Interviewer: What does the binder cover on Chromate resistance protein from Chloroflexota bacterium?

Designer: It covers a patch built mostly from helices and rich in positive charge, with a loop of proline and small residues beside it. Plausible as they may be, the structures and binding effects we discuss are all computed, not measured.

Interviewer: These are the two chains we begin with.
Target sequence: MRWVTLEDVANTRMISGWLIKRFIDPEATFAFVPKGTDPATIEGNAFHVDGAGLSPKEGPLSRTYQVILDEYHLLEKNPPAFRELIDIYAAGSKNWLRFRNEPAIPLRELLPPDAPPESGGLVTALLGIRLTTTDDQERLRLAATVFDLLYNALRIRAERAANERSVPR
Starting binder, 86 residues: SNEEALKALDEFLNSPEFKAASGNEEDAAYELLLFLEAAAASFAEKGDSKEEQETLDLIVALNQGAGDNPNIVEKIMEAFKEIAQQ

Structure prediction before any mutation:
Amino acid sequence: MRWVTLEDVANTRMISGWLIKRFIDPEATFAFVPKGTDPATIEGNAFHVDGAGLSPKEGPLSRTYQVILDEYHLLEKNPPAFRELIDIYAAGSKNWLRFRNEPAIPLRELLPPDAPPESGGLVTALLGIRLTTTDDQERLRLAATVFDLLYNALRIRAERAANERSVPR
Amino acid sequence: SNEEALKALDEFLNSPEFKAASGNEEDAAYELLLFLEAAAASFAEKGDSKEEQETLDLIVALNQGAGDNPNIVEKIMEAFKEIAQQ
Repeated sequence: MRWVTLEDVANTRMISGWLIKRFIDPEATFAFVPKGTDPATIEGNAFHVDGAGLSPKEGPLSRTYQVILDEYHLLEKNPPAFRELIDIYAAGSKNWLRFRNEPAIPLRELLPPDAPPESGGLVTALLGIRLTTTDDQERLRLAATVFDLLYNALRIRAERAANERSVPR
Repeated sequence: SNEEALKALDEFLNSPEFKAASGNEEDAAYELLLFLEAAAASFAEKGDSKEEQETLDLIVALNQGAGDNPNIVEKIMEAFKEIAQQ
């Protein structure tokens, strides 16, 4: 299906595009519209467009990728490694503005003390994508690769660990 | 209302730094973050513990929502005005 979001792709649309393509619609194609576009005029499934259903809810704390997680029940439908990936992203993003704008501050100081070890690498890779290209299709493609590889490693290692515990001796 | 906080907000909105940043939502969010940190420190110095905590909550929301919420700067500014007017 055609999925439509705002141009100038940032972190929430990178993870949202991966959620859509990997878990919701493997045939997804993406298109981009300017901020302020009326969602009623959009052909396709709109997300992160003001007034669209897959957009932040009331208040400053709602985020598009969380709305997608809830509407499609993705935390319930996927193995624990999926929630682990979401937690890695969320912890890495807690001081995004400082990380983006203050390169002299060591990243370790910007992460929560209990952040997963992968959080700093993930957020750095997402910044690297945004610094490397302004092409929104390329941003979504590169981000999907980063999220796929991280999720696959988390899921496969967890499966292997579980198999080792279930083997007698 | 806290007239000093509202005056500080007006001065911030007219600052060269914020005006230069207003064409990019994440740049504007960063300038607003710096303003809110100064405002929280001012509330703390005055002993305005409720306003301080509410401003710290907005700082968390702003950091997490920049790029994740298309109207975060506007939503945070409106929430801060309510804090200053109570």
How does that binder sit on the patch?

Designer: Its helix 3 brings Glu26, Asp27 and Glu37 to the target's Arg98, Arg100 and Arg130, with Ala29 and Tyr30 against the target's Leu97. Helix 4 places Ala61 and Asn63 near the target's Pro60 and Asn95. The loop after it, residues 66 to 71, reaches the target's Thr12, His48 and Pro56, and helix 5 rests Ile72 and Ile76 on Pro60.

Interviewer: The first mutant changes two helix 3 residues of the starting design, Asp27Gln and Tyr30Ser. What happens to predicted affinity?

Designer: Predicted affinity falls. Asp27 had a salt bridge with the target's Arg100, and Gln27 has no steady contact. Tyr30 lay against the target's Leu97, Asn101 and Glu102 and hydrogen-bonded to Glu102, whereas Ser30 keeps only a hydrogen bond to Asn101. The likely reason is lost charge and lost bulk together, though the two aren't separated. The starting design stays the best design so far.

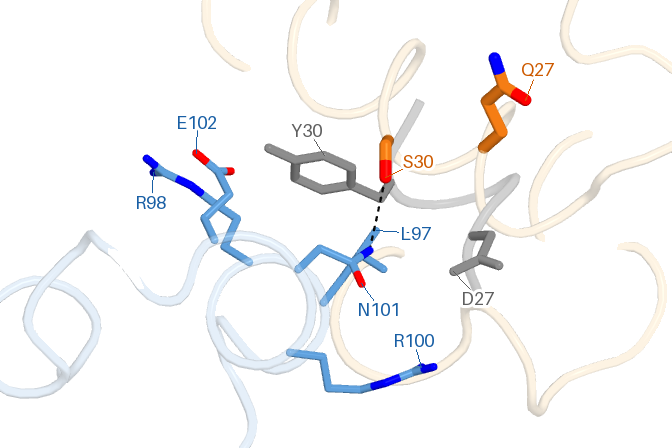
Close-up of Asp27Gln and Tyr30Ser, with the old side chains in gray, the new ones in orange, and the target's Leu97, Arg98, Arg100, Asn101 and Glu102 in blue. Here and below, any dashes link polar atoms that lie close in one sampled model; the description keeps to bonds found in a majority of the models.

Interviewer: Next come two loop mutations on the starting design, Ala66Val and Asn69Asp. Gain, loss or no change?

Designer: A predicted gain. Val66 still rests on the target's Leu97, as Ala66 did, and its larger greasy side chain probably suits that leucine. Asp69 gives up Asn69's hydrogen bond to the backbone of the target's Ser62 and only grazes His48 and Pro56, so its contacts don't explain a benefit. Elsewhere, the binder's Leu33 now meets Leu97 and Val60 meets Lys94. Both mutations are carried forward.

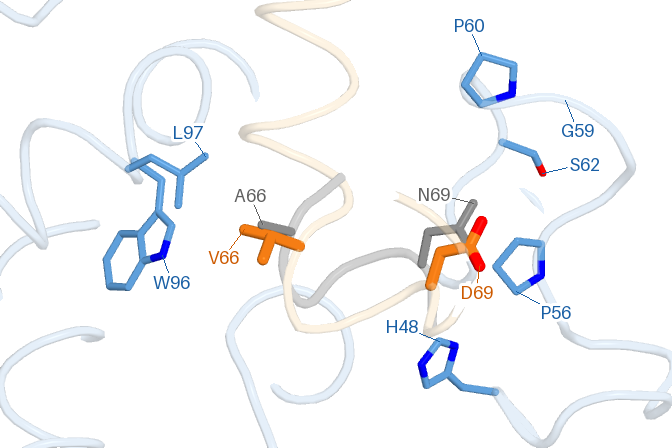
Close-up of Ala66Val and Asn69Asp near the target's His48, Pro56, Pro60, Ser62 and Leu97.

Interviewer: The next mutant puts larger aromatics on two helices, Tyr30Trp and Ala61Phe. How does it stack up against the best design so far?

Designer: Behind it, by prediction. Trp30 covers the target's Leu97, Asn101 and Glu102 as Tyr30 did and adds Arg98, but the hydrogen bond to Glu102 is gone. Phe61 stays against the target's Leu61, while the binder's backbone there loses its hydrogen bond to Arg63. Perhaps the added bulk costs more in polar contacts than it returns. The mutant is dropped.

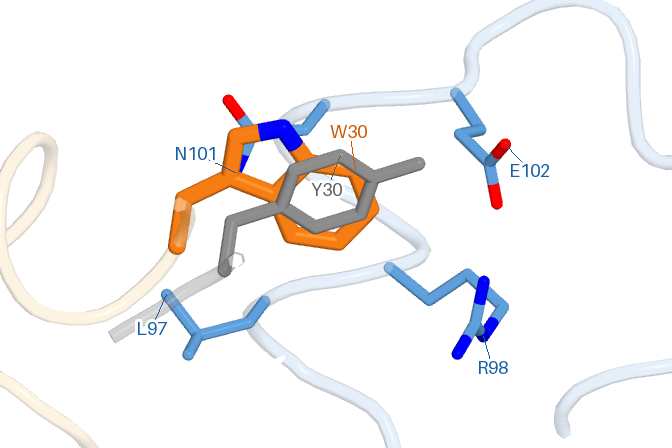
Close-up of Tyr30Trp beside the target's Leu97, Arg98, Asn101 and Glu102.

Interviewer: Now Leu33Ala in helix 3 and Asn63Tyr in helix 4. Where does this mutant stand relative to the best design so far?

Designer: Far behind the reference in predicted binding. The model can't place either new side chain reliably, so only the old contacts can be read. Leu33 sat against the target's Leu97, and Asn63's side chain hydrogen-bonded to the backbone of Lys94, Trp96 and Leu97. Alanine is too small to replace the leucine's packing, and tyrosine may be too big for asparagine's place. Neither can be blamed alone, and the best design so far is unchanged.

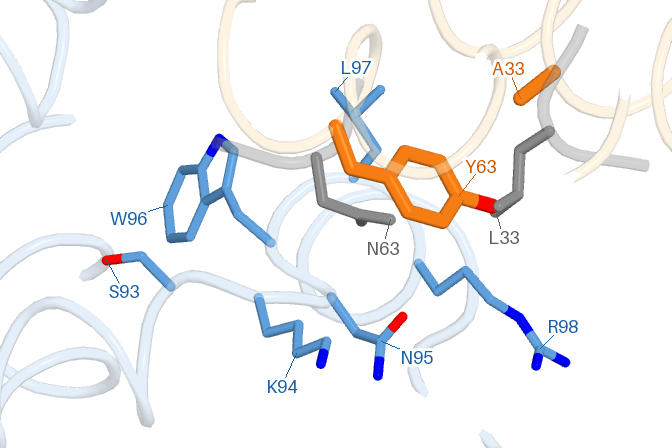
Close-up of Leu33Ala and Asn63Tyr near the target's Lys94, Asn95, Trp96 and Leu97.

Interviewer: The next pair is Gln64Glu, at the end of helix 4, and Asn71Gly in the loop. How does the binder now compare?

Designer: It is predicted to bind better than the reference. Gln64 touched the target's Arg63 and Ser93, with hydrogen bonds to Ser93 and the backbone of Ala90. Glu64 loses those bonds but stays against Arg63, where its negative charge plausibly helps. Position 71 has only faint contact either way, with Asp50 before and Lys35 after. The binder's Asp68 also gains hydrogen bonds to the backbone of Ala10 and Thr12. Both mutations are kept, without knowing how they share the gain.

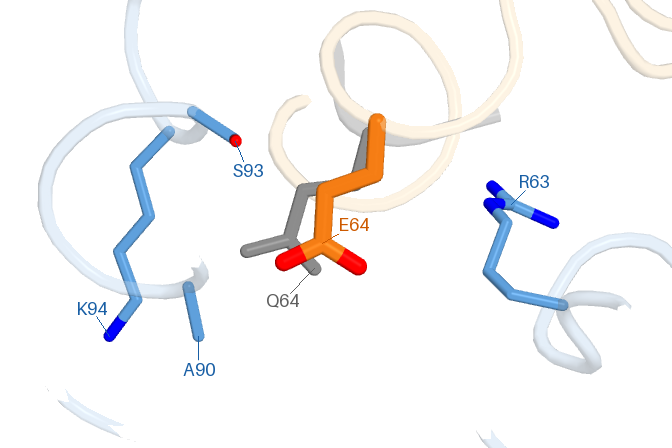
Close-up of Gln64Glu near the target's Arg63, Ala90, Ser93 and Lys94.

Interviewer: Back to helix 3, with Glu26Met and Ala29Trp. Should this be considered a gain-of-binding mutant?

Designer: No, it is predicted to lose binding, and by a large margin. Glu26 had salt bridges with the target's Arg100 and Arg130 and a hydrogen bond to Trp96; Met26 only brushes Leu97 and Arg100. Trp29 rests on Leu97, just as Ala29 did. Methionine has no charge to offer the arginines, which probably hurts, but tryptophan's share is unknown. Neither mutation is kept.

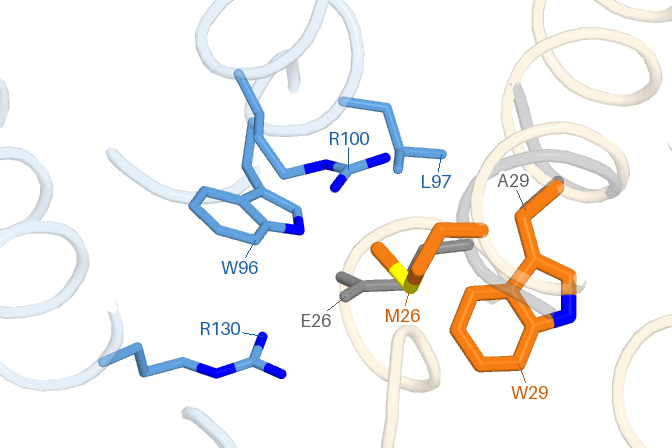
Close-up of Glu26Met and Ala29Trp near the target's Trp96, Leu97, Arg100 and Arg130.

Interviewer: Ala29Trp appears again, this time with Gly71Asn, which restores the loop's original residue. What is the change in predicted affinity?

Designer: Predicted affinity falls sharply. Trp29 makes only slight contact with the target's Leu97, less than Ala29 had. Asn71 is faintly near Asp50, and the binder's Asp68 loses its hydrogen bond to the backbone of Ala10. A large aromatic that finds so little to cover probably earns little, but the contacts don't fully account for so big a drop. The best design so far stands.

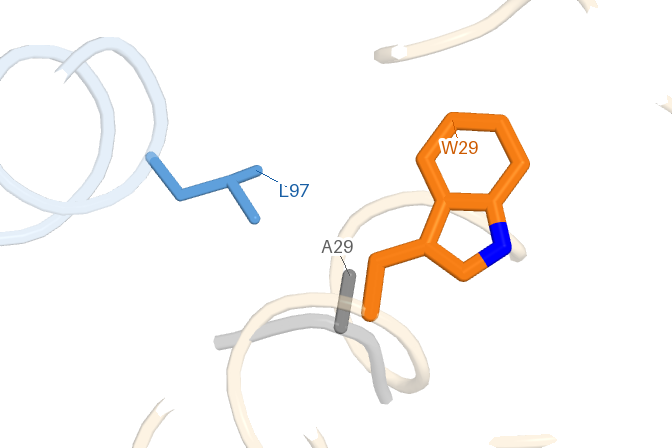
Close-up of Ala29Trp beside the target's Leu97.

Interviewer: And Ala29Trp once more, now with Leu34Pro, also in helix 3. Gain, loss or no change?

Designer: Gain, according to the prediction. Here Trp29 lies across the target's Leu97, Arg98, Asn101 and Glu102, where Ala29 reached only Leu97. That broad aromatic contact is the likeliest source of the benefit. It outweighs real costs: Glu26 loses its salt bridge with Arg130, and Asp27 loses its own with Arg100. Pro34 has no steady contact, and its part is untested on its own. Both mutations go forward.

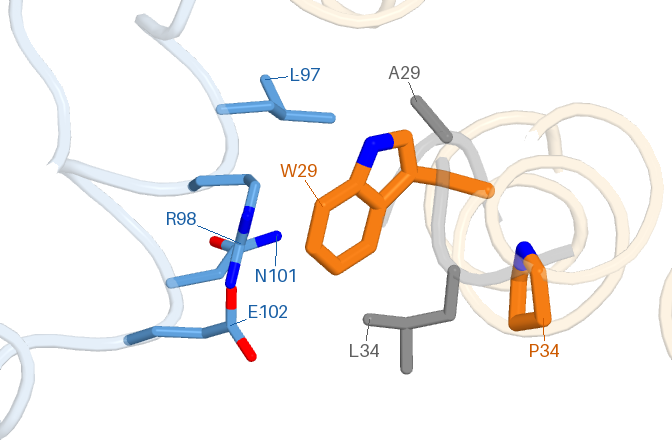
Close-up of Ala29Trp and Leu34Pro near the target's Leu97, Arg98, Asn101 and Glu102.

Interviewer: The next mutant has Asp68Tyr in the loop and Lys75Phe in helix 5. How does it compare with the best design so far?

Designer: Far behind it in predicted binding. Asp68 had a salt bridge with the target's Arg13 and a side-chain hydrogen bond to the backbone of Thr12, while its own backbone bonded to Arg13 and His48. Tyr68 is merely close to Asp50. Lys75 rested on Pro60, and Phe75 touches nothing steadily. The whole binder shifts, and Trp29 loses most of its contacts. Losing the negative charge beside Arg13 is a probable cause, though Lys75Phe may contribute. The mutant is set aside.

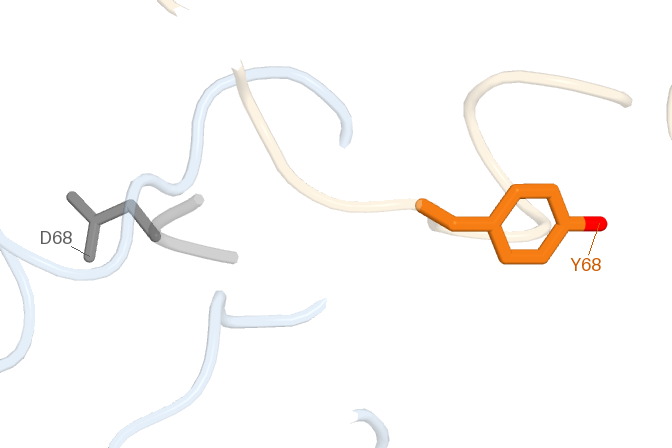
Close-up of Asp68Tyr, with the old binder laid onto the new pose and no target residue close enough to be drawn.

Interviewer: Two histidines in helix 4 follow, Ala61His and Asn63His. Where does that mutant stand?

Designer: Well behind the reference, as modelled. Neither histidine is placed with confidence, so there are no new contacts to interpret. Ala61 lay against the target's Pro60, and Asn63 hydrogen-bonded to Asn95, with a backbone pairing to Leu97. Histidine is larger than either residue it replaces, so crowding is a reasonable suspicion and no more. Nothing is carried forward.

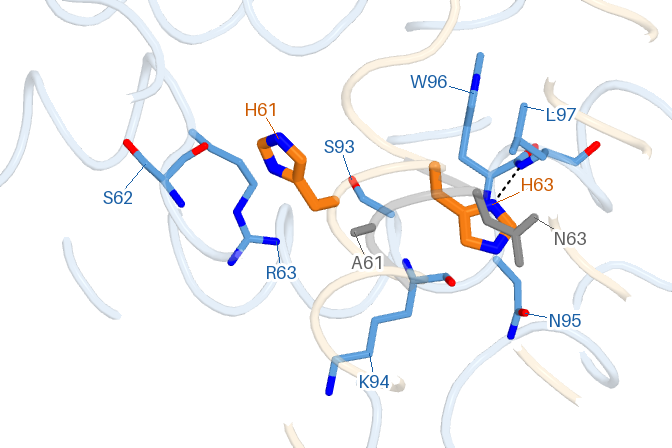
Close-up of Ala61His and Asn63His near the target's Arg63, Lys94, Asn95 and Leu97.

Interviewer: Then Trp29Arg in helix 3 with Val66Met in the loop. How does this binder compare with the reference?

Designer: It is predicted to bind far worse. Arg29 keeps the target's Leu97 but loses Arg98, Asn101 and Glu102. Met66 leaves Leu97 for Arg63. Glu26 regains its salt bridge with Arg130, which evidently isn't enough. A positive side chain is probably a poor choice so near Arg98, though the methionine may share the blame. Trp29 and Val66 stay.

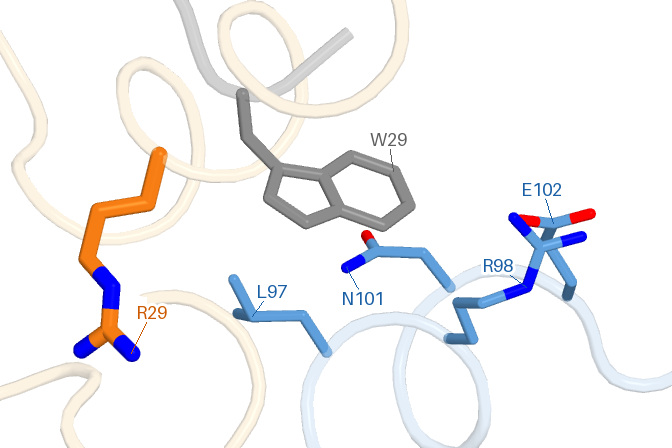
Close-up of Trp29Arg near the target's Leu97, Arg98, Asn101 and Glu102.

Interviewer: Val60Ala in helix 4 and Ile76Leu in helix 5 look milder. Is this a gain-of-binding mutant?

Designer: No, the prediction is a large loss. Val60 touched the target's Lys94 and Ile76 touched Pro60; neither replacement makes steady contact. Asn63 also loses Asn95, and Val66 loses Leu97. Alanine is probably too short to reach what valine reached, but leucine is as large as isoleucine, so size doesn't explain that half. The best design so far is unchanged.

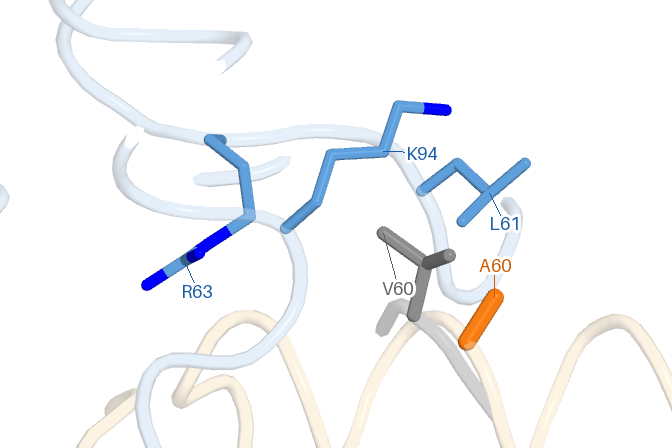
Close-up of Val60Ala near the target's Leu61, Arg63 and Lys94.

Interviewer: Now Leu58Ala in helix 4 with Asp68Asn in the loop. What happens to predicted affinity?

Designer: It falls steeply. Leu58 was only marginally in contact with the target's Pro60 and Leu61, and Ala58 is much the same with Pro60. Asn68 keeps one backbone hydrogen bond to His48 and loses the contacts with Ala10, Thr12 and Arg13. Asparagine resembles aspartate in size but is neutral, so the missing charge is the likelier problem. The binder also shifts, pulling Trp29 off Leu97. Neither mutation is retained.

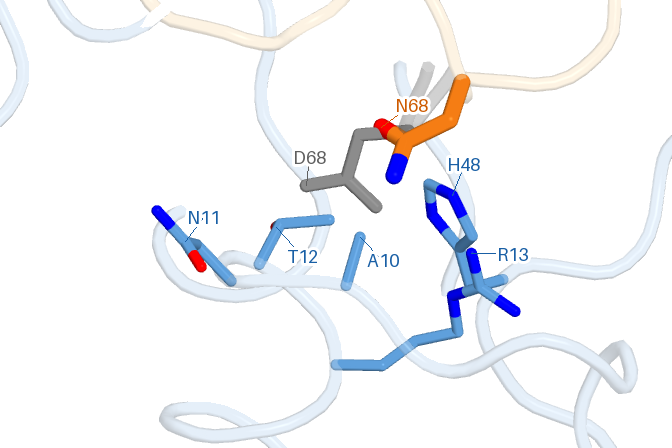
Close-up of Asp68Asn near the target's Ala10, Asn11, Thr12, Arg13 and His48.

Interviewer: Next, two loop mutations, Asp68Ser and Pro70Met. Gain or loss?

Designer: Loss, and a large one by prediction. Ser68 is left with a faint contact to the target's Pro60. Pro70 had rested on Leu6 and Lys35, and Met70 finds no steady partner. The binder shifts again and Trp29 loses its place. Serine, small and neutral, can't replace aspartate's salt bridge with Arg13, though Pro70Met could matter too. The mutant is discarded.

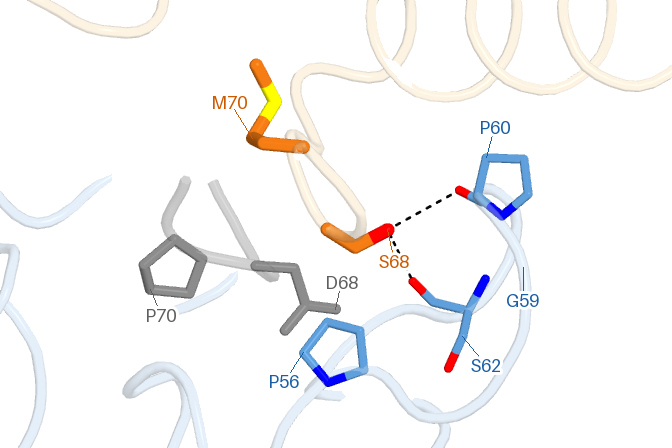
Close-up of Asp68Ser and Pro70Met, with the old binder laid onto the new pose, near the target's Pro56, Gly59, Pro60 and Ser62.

Interviewer: And Leu58Glu in helix 4 with Asp68Met in the loop. How does it stack up?

Designer: Far behind the best design so far in predicted binding. Neither new side chain can be placed reliably. Methionine is uncharged and can't form aspartate's salt bridge with the target's Arg13, which probably matters, but Leu58Glu is untested alone. The best design so far keeps its place.

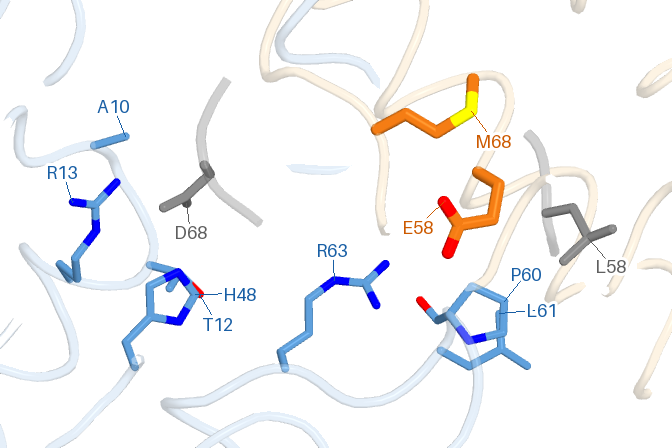
Close-up of Leu58Glu and Asp68Met, with the mutant laid onto the earlier design's pose, near the target's Ala10, Thr12, Arg13, His48 and Pro60.

Interviewer: So which design ends up best overall?

Designer: The one that gained Ala29Trp and Leu34Pro, on top of Gln64Glu, Ala66Val, Asn69Asp and Asn71Gly. It is predicted to bind far better than the starting design.
Final binder: SNEEALKALDEFLNSPEFKAASGNEEDAWYELLPFLEAAAASFAEKGDSKEEQETLDLIVALNEGVGDDPGIVEKIMEAFKEIAQQ

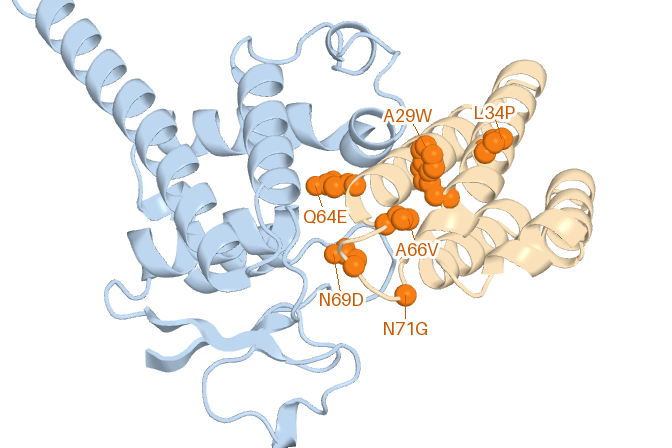
The whole final complex, with the target in pale blue, the binder in pale orange, and the side chains that differ from the start as orange spheres.

Interviewer: What does this target want from a binder?

Designer: The predictions favor a negative charge at binder position 68, facing the target's Arg13 and Thr12. Tyrosine, asparagine, serine and methionine all fare far worse there, though always beside a second mutation. They also favor a broad aromatic at position 29, over Leu97 and Arg98, but only in the right setting: tryptophan gains with Leu34Pro and fails in both other pairings.

Position 63 seems to want asparagine, since tyrosine and histidine both do badly. Position 61 seems to want a small residue against Pro60, position 66 a valine on Leu97, and position 60 a valine on Lys94. Glutamate suits position 64, near Arg63, and at position 26 it looks better than methionine, facing Arg100. All of these rest on paired mutations, so they are leanings.

What to avoid is neutral residues at position 68, extra bulk at 61 and 63, and a positive charge at 29. One caution concerns Asp27: replacing it goes with a loss early on, yet the best design does without its salt bridge. A contact that matters in one pose may be expendable in another.